# Tuning a minibinder against NusB

The target is the transcription antitermination protein NusB from *Stenotrophomonas maltophilia*.

Target sequence: MNKNTQGKPSGKPVRRDGVDPVLRSRARRRAVQAIYAWQISGGNAQSLIAQFAHEQAREIADLAYFEALMHGVLDNRRDIDEALGPYLDRGIEEVDAIERAVLRLAGYELRYRLDVPYRVVINEAIESAKRFGSEHGHTYVNGVLDRAAVELRKVESGH

Starting binder sequence: STPEELKEFDELMKELEALMEEARELGVKGGMPFIEKPYRKLKGLPDSEKGSSLGDVRFLKEVLRRLIAKRKAEMQ

Backbone model:
């Protein structure tokens, strides 16, 4: 697909930078699950990423984005946990594992993926928490990320 | 869900249950509560939702495989 191509025969303008948000949303959903699996078991991150990519490529849809998310979160875990820490009511390792995975993924995107609008990051995190998390986990996730975005996205959030 | 998806769901659930039994036999403790709750949700799904949940069953199988591998390494 030609990104940012104006007037392509497909008849539809590509979004800014050619990103398909539906495919990215699918990649995020599986990244949450992969991060959860890593948190529970530990072990080799490369083998985990390869296993998910091999077995779930169709469900992931945007494999490149999935891999970028996984490497981004796992390679930057300390920085992400530190950025979220002031807004948590307990230590990050004491947060339920699904909500923890959602927060780590969203924290990565808020801090490092300035090409993704922060409202998209937060809305996607809330949807993941609703889909995979506890009944009230999405409220907690929303509160943490709203506050974190003030600092991590100062210009975009208007603070 | 299609008949093919319902059949695949049933097959994946049987494989998941076998992994849960293997984990139990090996004495896997850490992580099992996080498996058992989602397993019960998947077990109770109506047929209309099973096709869209195939990836969720594959996810739980992968978590169990990793917990089992970790436990086996500890026993060495």
């Amino acid at each position: 697909m030609n990104k940012n191509t104006q007037g392509k025969p497909s008849g539809k303008p590509v979004r800014r930078d050619g990103v398909d948000p539906v495919l990215r949303s699918r990649a995020r959903r599986r990244a949450v699950q992969a991060i959860y699996a890593w948190q529970i078991s530990g072990g080799n991150a490369q083998s985990l990423i390869a296993q998910f990519a091999h077995e779930q490529a169709r469900e992931i849809a945007d494999l490149a984005y999935f891999e970028a998310l996984m490497h981004g979160v796992l390679d930057n875990r300390r920085d992400i946990d530190e950025a979220l820490g002031p807004y948590l009511d307990r230590g990050i390792e004491e947060v339920d594992a699904i909500e923890r995975a959602v927060l780590r993924l969203a924290g990565y995107e808020l801090r490092y993926r300035l090409d993704v609008p922060y409202r998209v990051v937060i809305n996607e995190a809330i949807e993941s928490a609703k889909r995979f998390g506890s009944e009230h986990g999405h409220t907690y996730v929303n509160g943490v990320l709203d506050r974190a975005a003030v600092e991590l996205r100062k210009v975009e959030s208007g603070h | 869900s299609t008949p093919e998806e319902l059949k695949e769901f049933d097959e994946l659930m049987k494989e998941l249950e076998a992994l849960m039994e293997e984990a139990r036999e090996l004495g896997v403790k850490g992580g099992m509560p996080f498996i058992e709750k989602p397993y019960r949700k998947l077990k109770g799904l109506p047929d209309s939702e099973k096709g869209s949940s195939l990836g969720d069953v594959r996810f739980l199988k992968e978590v169990l495989r990793r917990l089992i591998a970790k436990r086996k390494a500890e026993m060495q």

All structures here are computed models of binder and target together, so every outcome is a prediction rather than a measurement.

## Mutant 1

Changing the binder's Asp56 to Trp, Phe59 to Ser and Arg66 to Ser gives a mutant that ranks lower than the start. All three sit in helix 3. Originally, Asp56 forms salt bridges with target Arg30 and Arg131, Phe59 rests against target Gln33 and Tyr36, and Arg66 hydrogen-bonds to target Ser41. The mutant cannot be placed reliably on NusB, and the blame cannot be divided among its mutations.

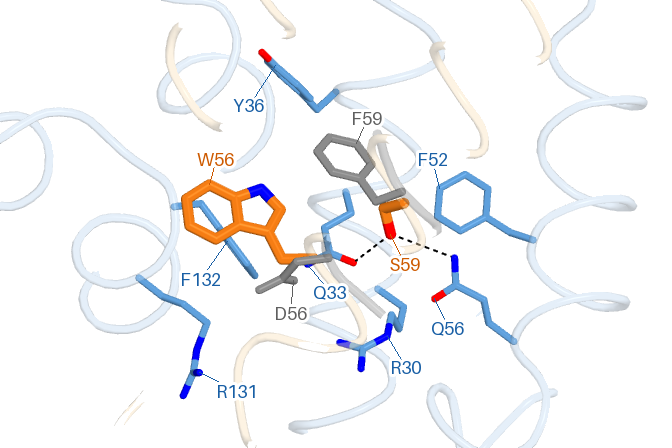
Phe59 to Ser and Asp56 to Trp, with old side chains gray, new ones orange, and target residues including Arg30, Tyr36 and Arg131 blue. Each close-up shows one of several predicted models, with close polar atoms joined by dashes; only those that persist from model to model count as bonds in the text.

## Mutant 2

Arg66 to Gln, on its own, also ranks lower. Besides its hydrogen bond, the arginine lies along target Ser41 and Leu48. The shorter glutamine may offer less support than this early interface needs, though its own contacts are uncertain.

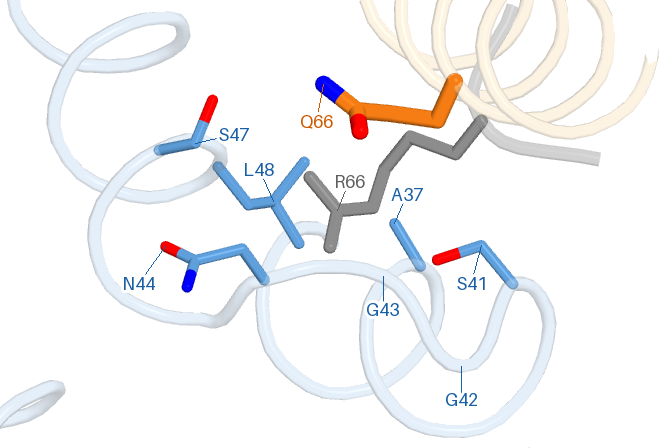
Arg66 to Gln near target Ser41, Gly42 and Leu48.

## Mutant 3

With Arg58 to Asn in helix 3, the ranking holds about level, and the start remains the running best. The binder's arginine pairs with target Glu59 but also sits near the target's own Arg58. Removing the charge may cancel an attraction and a repulsion together, although there is no dependable pose to confirm this.

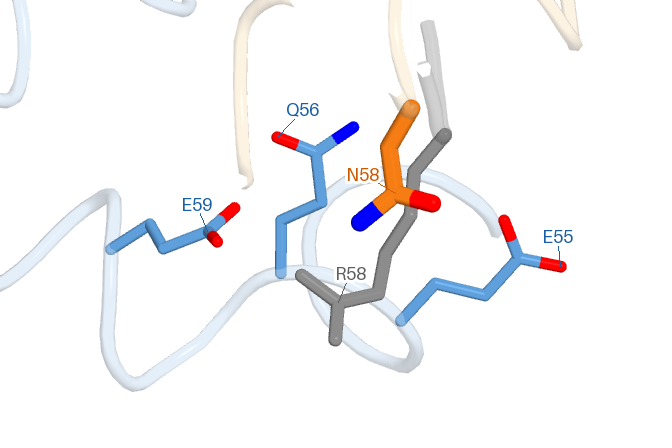
Arg58 to Asn beside target Glu55, Gln56 and Glu59.

## Mutant 4

Arg58 to His, Phe59 to Tyr and Arg66 to Ser together rank lower. Histidine is usually uncharged, making it a poor partner for target Glu59, and serine lacks arginine's reach toward target Leu48. That would fit mutant 2, but the new arrangement is unresolved and any of the mutations could contribute.

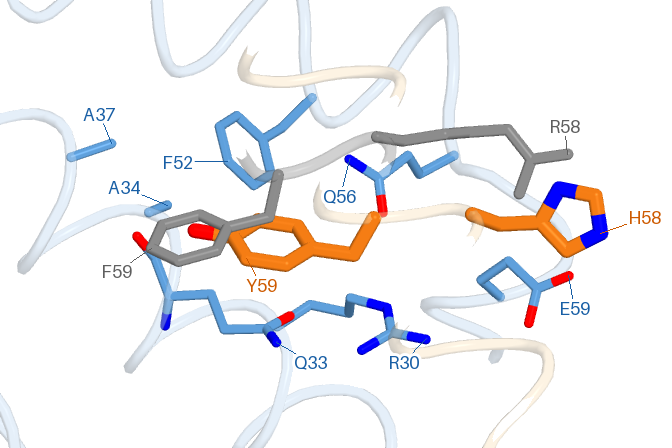
Phe59 to Tyr and Arg58 to His among target Gln33, Phe52, Gln56 and Glu59.

## Mutant 5

The combination of Phe34 to Met, Phe59 to Asn and Arg66 to Tyr ranks lower. In the start, Phe34 on helix 2 meets target Tyr36 and Ile40, while Phe59 meets the same tyrosine from helix 3. Replacing both rings may leave this hydrophobic patch poorly covered, but the mutant's placement is too doubtful to tell.

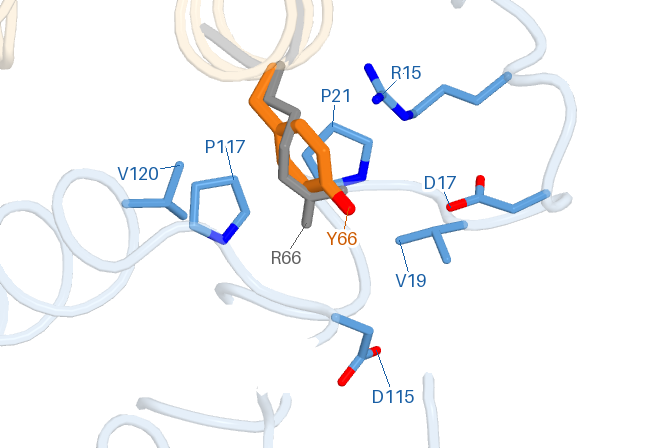
Arg66 to Tyr near target Arg15, Val19 and Pro117, with the old binder laid onto the new pose.

## Mutant 6

Next come Gly31 to Ile, Asp56 to Gln and Lys70 to Tyr, which rank lower. Gly31, in a loop, and Lys70, in helix 3, only graze the target around Ile40. Losing the charge that pairs Asp56 with target Arg30 and Arg131 is a plausible cause, though it is not isolated and no trustworthy pose emerges.

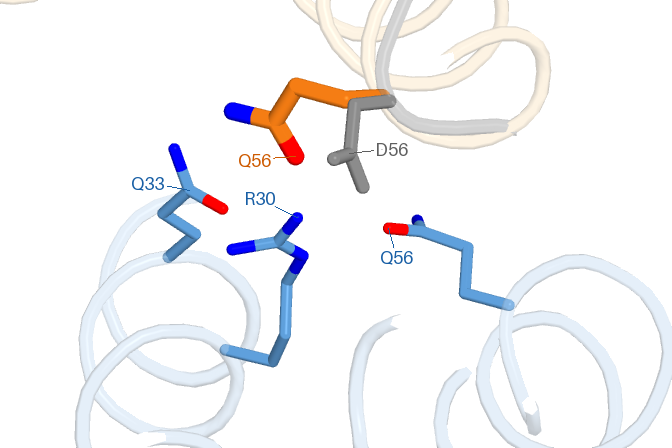
Asp56 to Gln near target Arg30, Gln33 and Gln56, with the old binder overlaid on the new pose.

## Mutant 7

Gly55 to Tyr ranks lower than the start. This helix 3 glycine skims target Arg30, Gln33, Gln56 and Glu59. The tyrosine's position is uncertain, but a bulky ring here probably keeps the helix from approaching as closely.

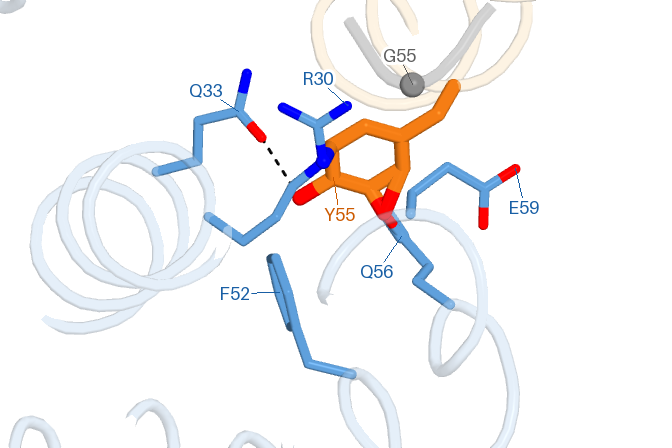
Gly55 to Tyr amid target Arg30, Gln33, Gln56 and Glu59.

## Mutant 8

A mutant carrying Lys41 to Gln, Phe59 to Asn and Leu67 to Tyr ranks lower. Lys41 on helix 2 only brushes target Gly133, whereas Leu67 on helix 3 sits against target Ile40 and Ser41. Added polarity at 59 or bulk at 67 could disturb the fit, but the model settles on no clear arrangement.

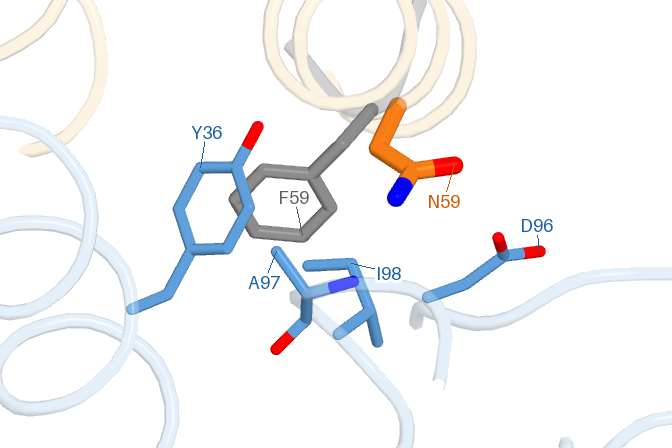
Phe59 to Asn near target Tyr36, Asp96 and Ile98, with the old binder superimposed on the new pose.

## Mutant 9

Phe59 to Ala ranks higher and becomes the running best. Alanine keeps contact with target Gln33 and meets target Phe52 in place of Tyr36. Elsewhere, binder Lys41 gains a hydrogen bond to the backbone of target Gly133, while binder Asp56 loses its bond to target Gln33. The smaller side chain may let the helices settle differently, and the ring is evidently dispensable in this setting.

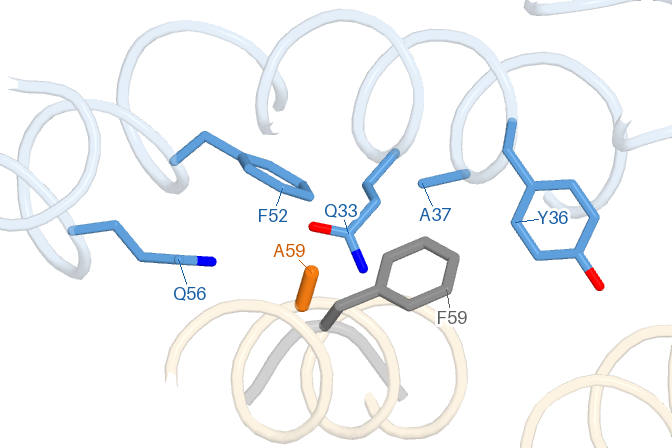
Phe59 to Ala facing target Gln33, Tyr36 and Phe52.

## Mutant 10

Adding Lys37 to Gln leaves the ranking about the same, so it is not kept. This helix 2 lysine forms a salt bridge with target Asp96, while glutamine only skirts the target loop from Phe132 to Ser134. New contacts, including a backbone hydrogen bond from binder Gly31 to target Tyr36, may offset the loss.

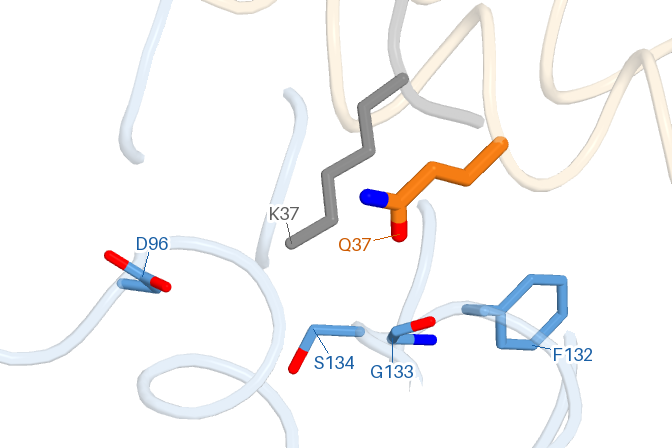
Lys37 to Gln near target Asp96, Phe132 and Ser134.

## Mutant 11

Gly30 to Lys, Ala59 to Phe and Glu62 to Phe rank far higher together, and all carry forward. On helix 3, Glu62 already touches target Gln51 and Phe52, but Phe62 extends that contact to target Ala37, Leu48 and Glu55. A ring plausibly suits this largely hydrophobic patch, with its acidic neighbor, better than a carboxylate does.

The restored Phe59 regains target Tyr36, loop residue Lys30 finds no lasting partner, and binder Glu8 gains a salt bridge with target Arg58. Phe62 is the most suggestive change, but no mutant isolates it.

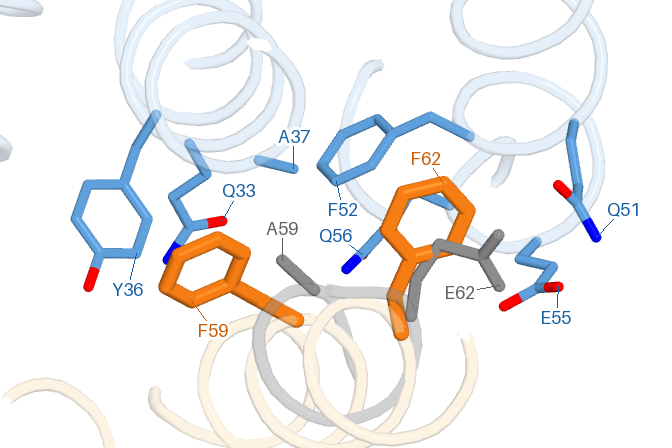
Glu62 to Phe and Ala59 to Phe against target Tyr36, Ala37, Gln51, Phe52 and Glu55.

## Mutant 12

Pro38 to Gln ranks far higher and takes over as the running best. Proline makes no stable target contact, whereas glutamine hydrogen-bonds to the backbone of target Phe132. Binder Phe34 also reaches target Ile98, and binder Lys30 meets target Ile40. Because proline interrupts a helix's backbone hydrogen bonding, removing it may help helix 2 as a whole.

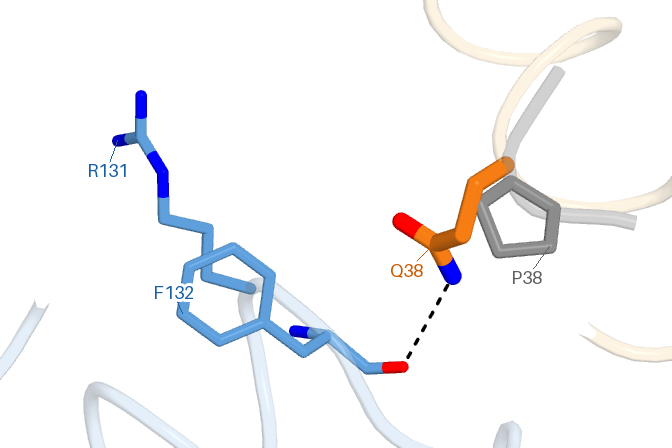
Pro38 to Gln beside target Arg131 and Phe132.

## Mutant 13

Gln38 to Ile ranks about level, so glutamine stays. Isoleucine trades the hydrogen bond for packing against target Phe132, while binder Lys37 picks up bonds to that loop's backbone. Since such different side chains do equally well, the previous gain may owe much to simply losing proline.

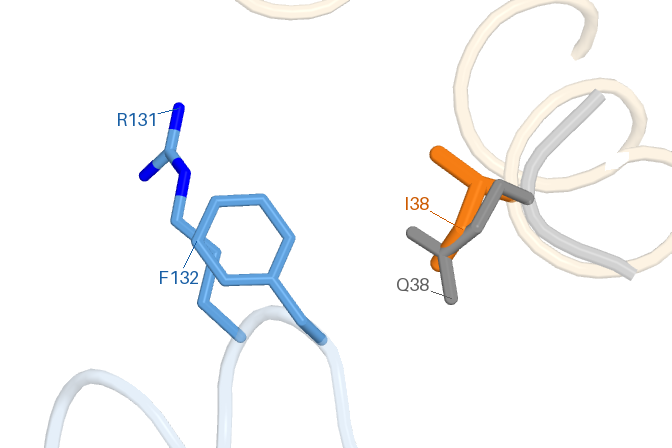
Gln38 to Ile next to target Arg131 and Phe132.

## Mutant 14

With Phe34 to Tyr, Gly55 to Ala and Phe59 to Tyr, the design ranks lower. The tyrosines add hydrogen bonds to the target backbone at Phe132 and Gln33, and alanine touches target Glu59. However, binder Gln38 loses its hydrogen bond, and binder Glu8 and Asp56 lose their salt bridges to target Arg58 and Arg30, respectively. The small additions of bulk may displace better interactions than they create.

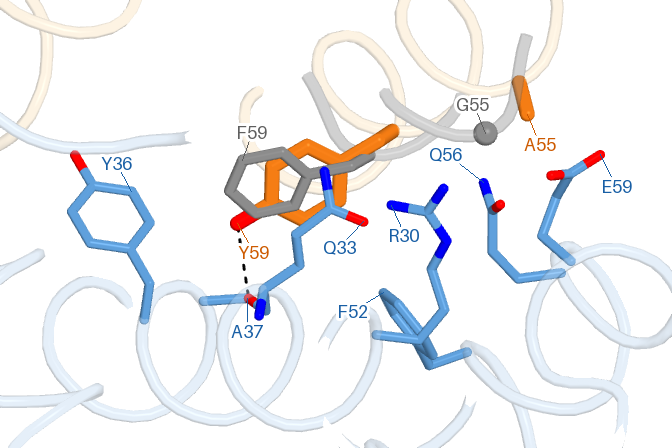
Phe59 to Tyr and Gly55 to Ala among target Arg30, Gln33, Phe52 and Glu59.

## Mutant 15

Phe59 to Met makes little difference to the ranking and is not adopted. Methionine touches target Gln33, Tyr36 and Phe52 just as phenylalanine does, suggesting that a flexible nonpolar chain can stand in for the ring.

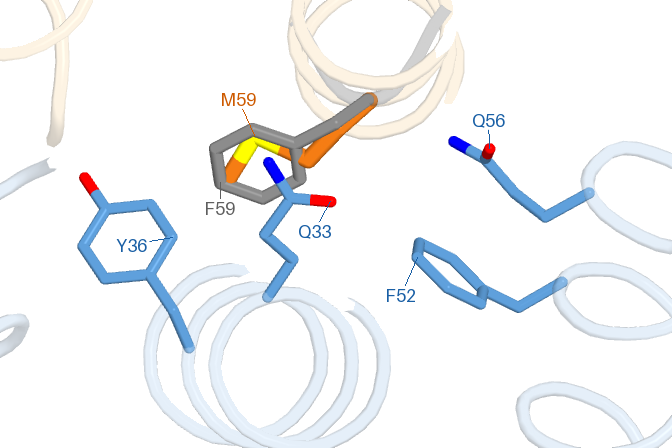
Phe59 to Met against target Gln33, Tyr36 and Phe52.

## Mutant 16

Leu67 to Ile roughly ties with the running best, which keeps leucine. Isoleucine branches closer to the backbone and makes only glancing contact with target Ile40 and Ser41. Snug packing here may matter little, or a new hydrogen bond from binder Ser52 to target Asn2 may compensate.

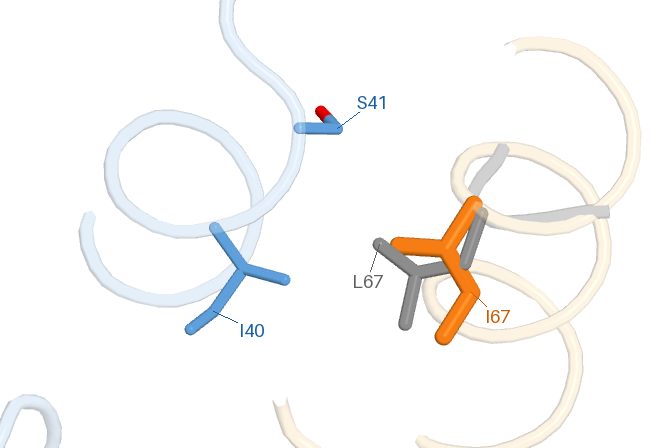
Leu67 to Ile beside target Ile40 and Ser41.

## Mutant 17

After Arg66 to Leu, the ranking is essentially unchanged, and arginine stays. Leucine still leans on target Ser41 but gives up the hydrogen bonds to it and to target Gly42, along with contact to target Leu48. The contrast with mutant 2 could mean that nonpolar contact suffices here, or that the improved interface depends less on this position.

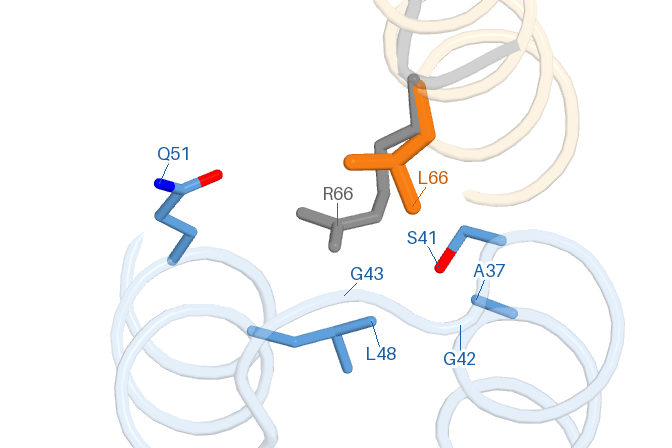
Arg66 to Leu near target Ser41, Gly42 and Leu48.

## Mutant 18

Phe34 to Ile, Lys37 to Asp and Phe59 to Asn rank far lower as a set. Ile34 keeps target Tyr36 but loses target Ile98, and Asn59 retains only target Gln33. Asp37 gives up lysine's light contact with the target loop bearing Glu135, which may repel it. Thinner hydrophobic packing and the charge reversal could both contribute.

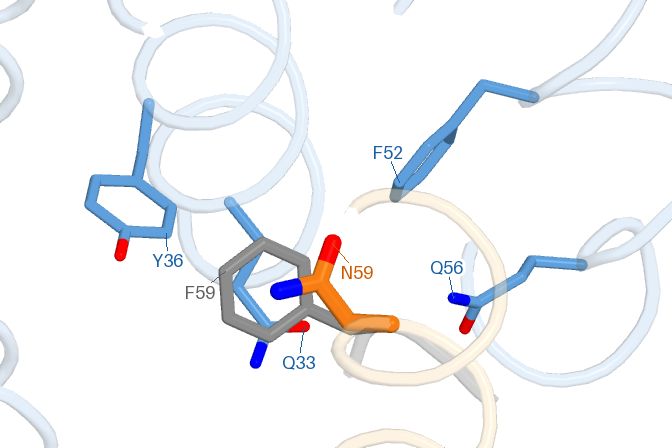
Phe59 to Asn facing target Gln33, Tyr36 and Phe52.

## Mutant 19

Combining Asp56 to Arg, Phe59 to Leu and Arg66 to His ranks far lower. The binder shifts on the target, with Leu59 reaching target Ile98 and His66 bonding to target Gln51 instead of Ser41. Arg56 bonds to the backbone of target Gly133, and the salt bridges to target Arg30 and Arg131 vanish. Repulsion from those arginines is a likely factor, though it is not tested alone.

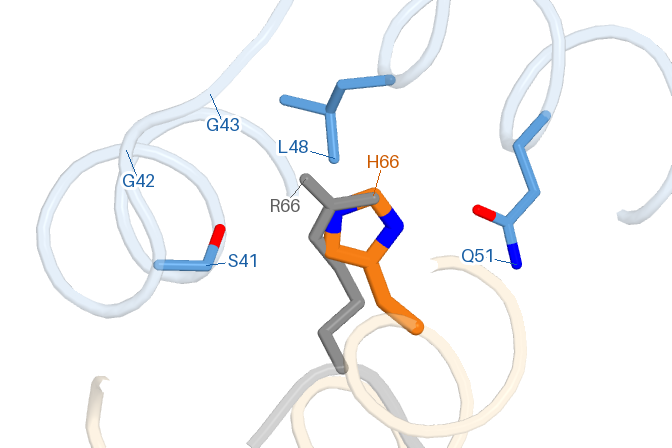
Arg66 to His near target Ser41, Leu48 and Gln51.

## What NusB wants from a binder

The best design overall is mutant 12, which ranks far higher than the start and differs from it by Gly30 to Lys, Pro38 to Gln and Glu62 to Phe.

Final binder sequence: STPEELKEFDELMKELEALMEEARELGVKKGMPFIEKQYRKLKGLPDSEKGSSLGDVRFLKFVLRRLIAKRKAEMQ

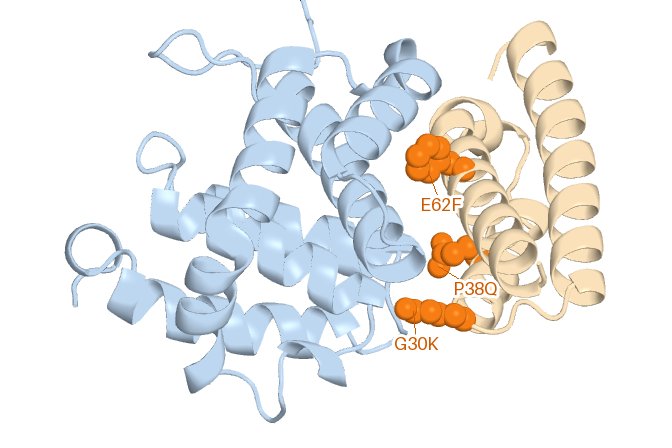
The final complex, with the target pale blue, the binder pale orange and side chains that differ from the start as orange spheres.

Helix 3 carries most of this confidently modeled interface. The predictions favor an acidic residue at binder position 56, facing target Arg30 and Arg131, with glycine beside it at 55. They also favor a design with phenylalanine at 62, covering target Ala37, Leu48 and Phe52, although the evidence for both 56 and 62 comes from combined mutations. Position 59 accepts nonpolar side chains of different sizes: alanine beats phenylalanine early, and methionine matches it later. Near target Ser41, arginine or leucine serves at 66, and leucine or isoleucine at 67.

On helix 2, the predictions favor keeping Phe34 against target Tyr36 and Ile98, with glutamine or isoleucine at 38 beside target Phe132. They argue against proline at 38, tyrosine at 55 and, at least in the starting design, glutamine at 66. More tentatively, they discourage polar residues at 59 and losing the negative charge at 56, changes seen only in combinations that rank lower.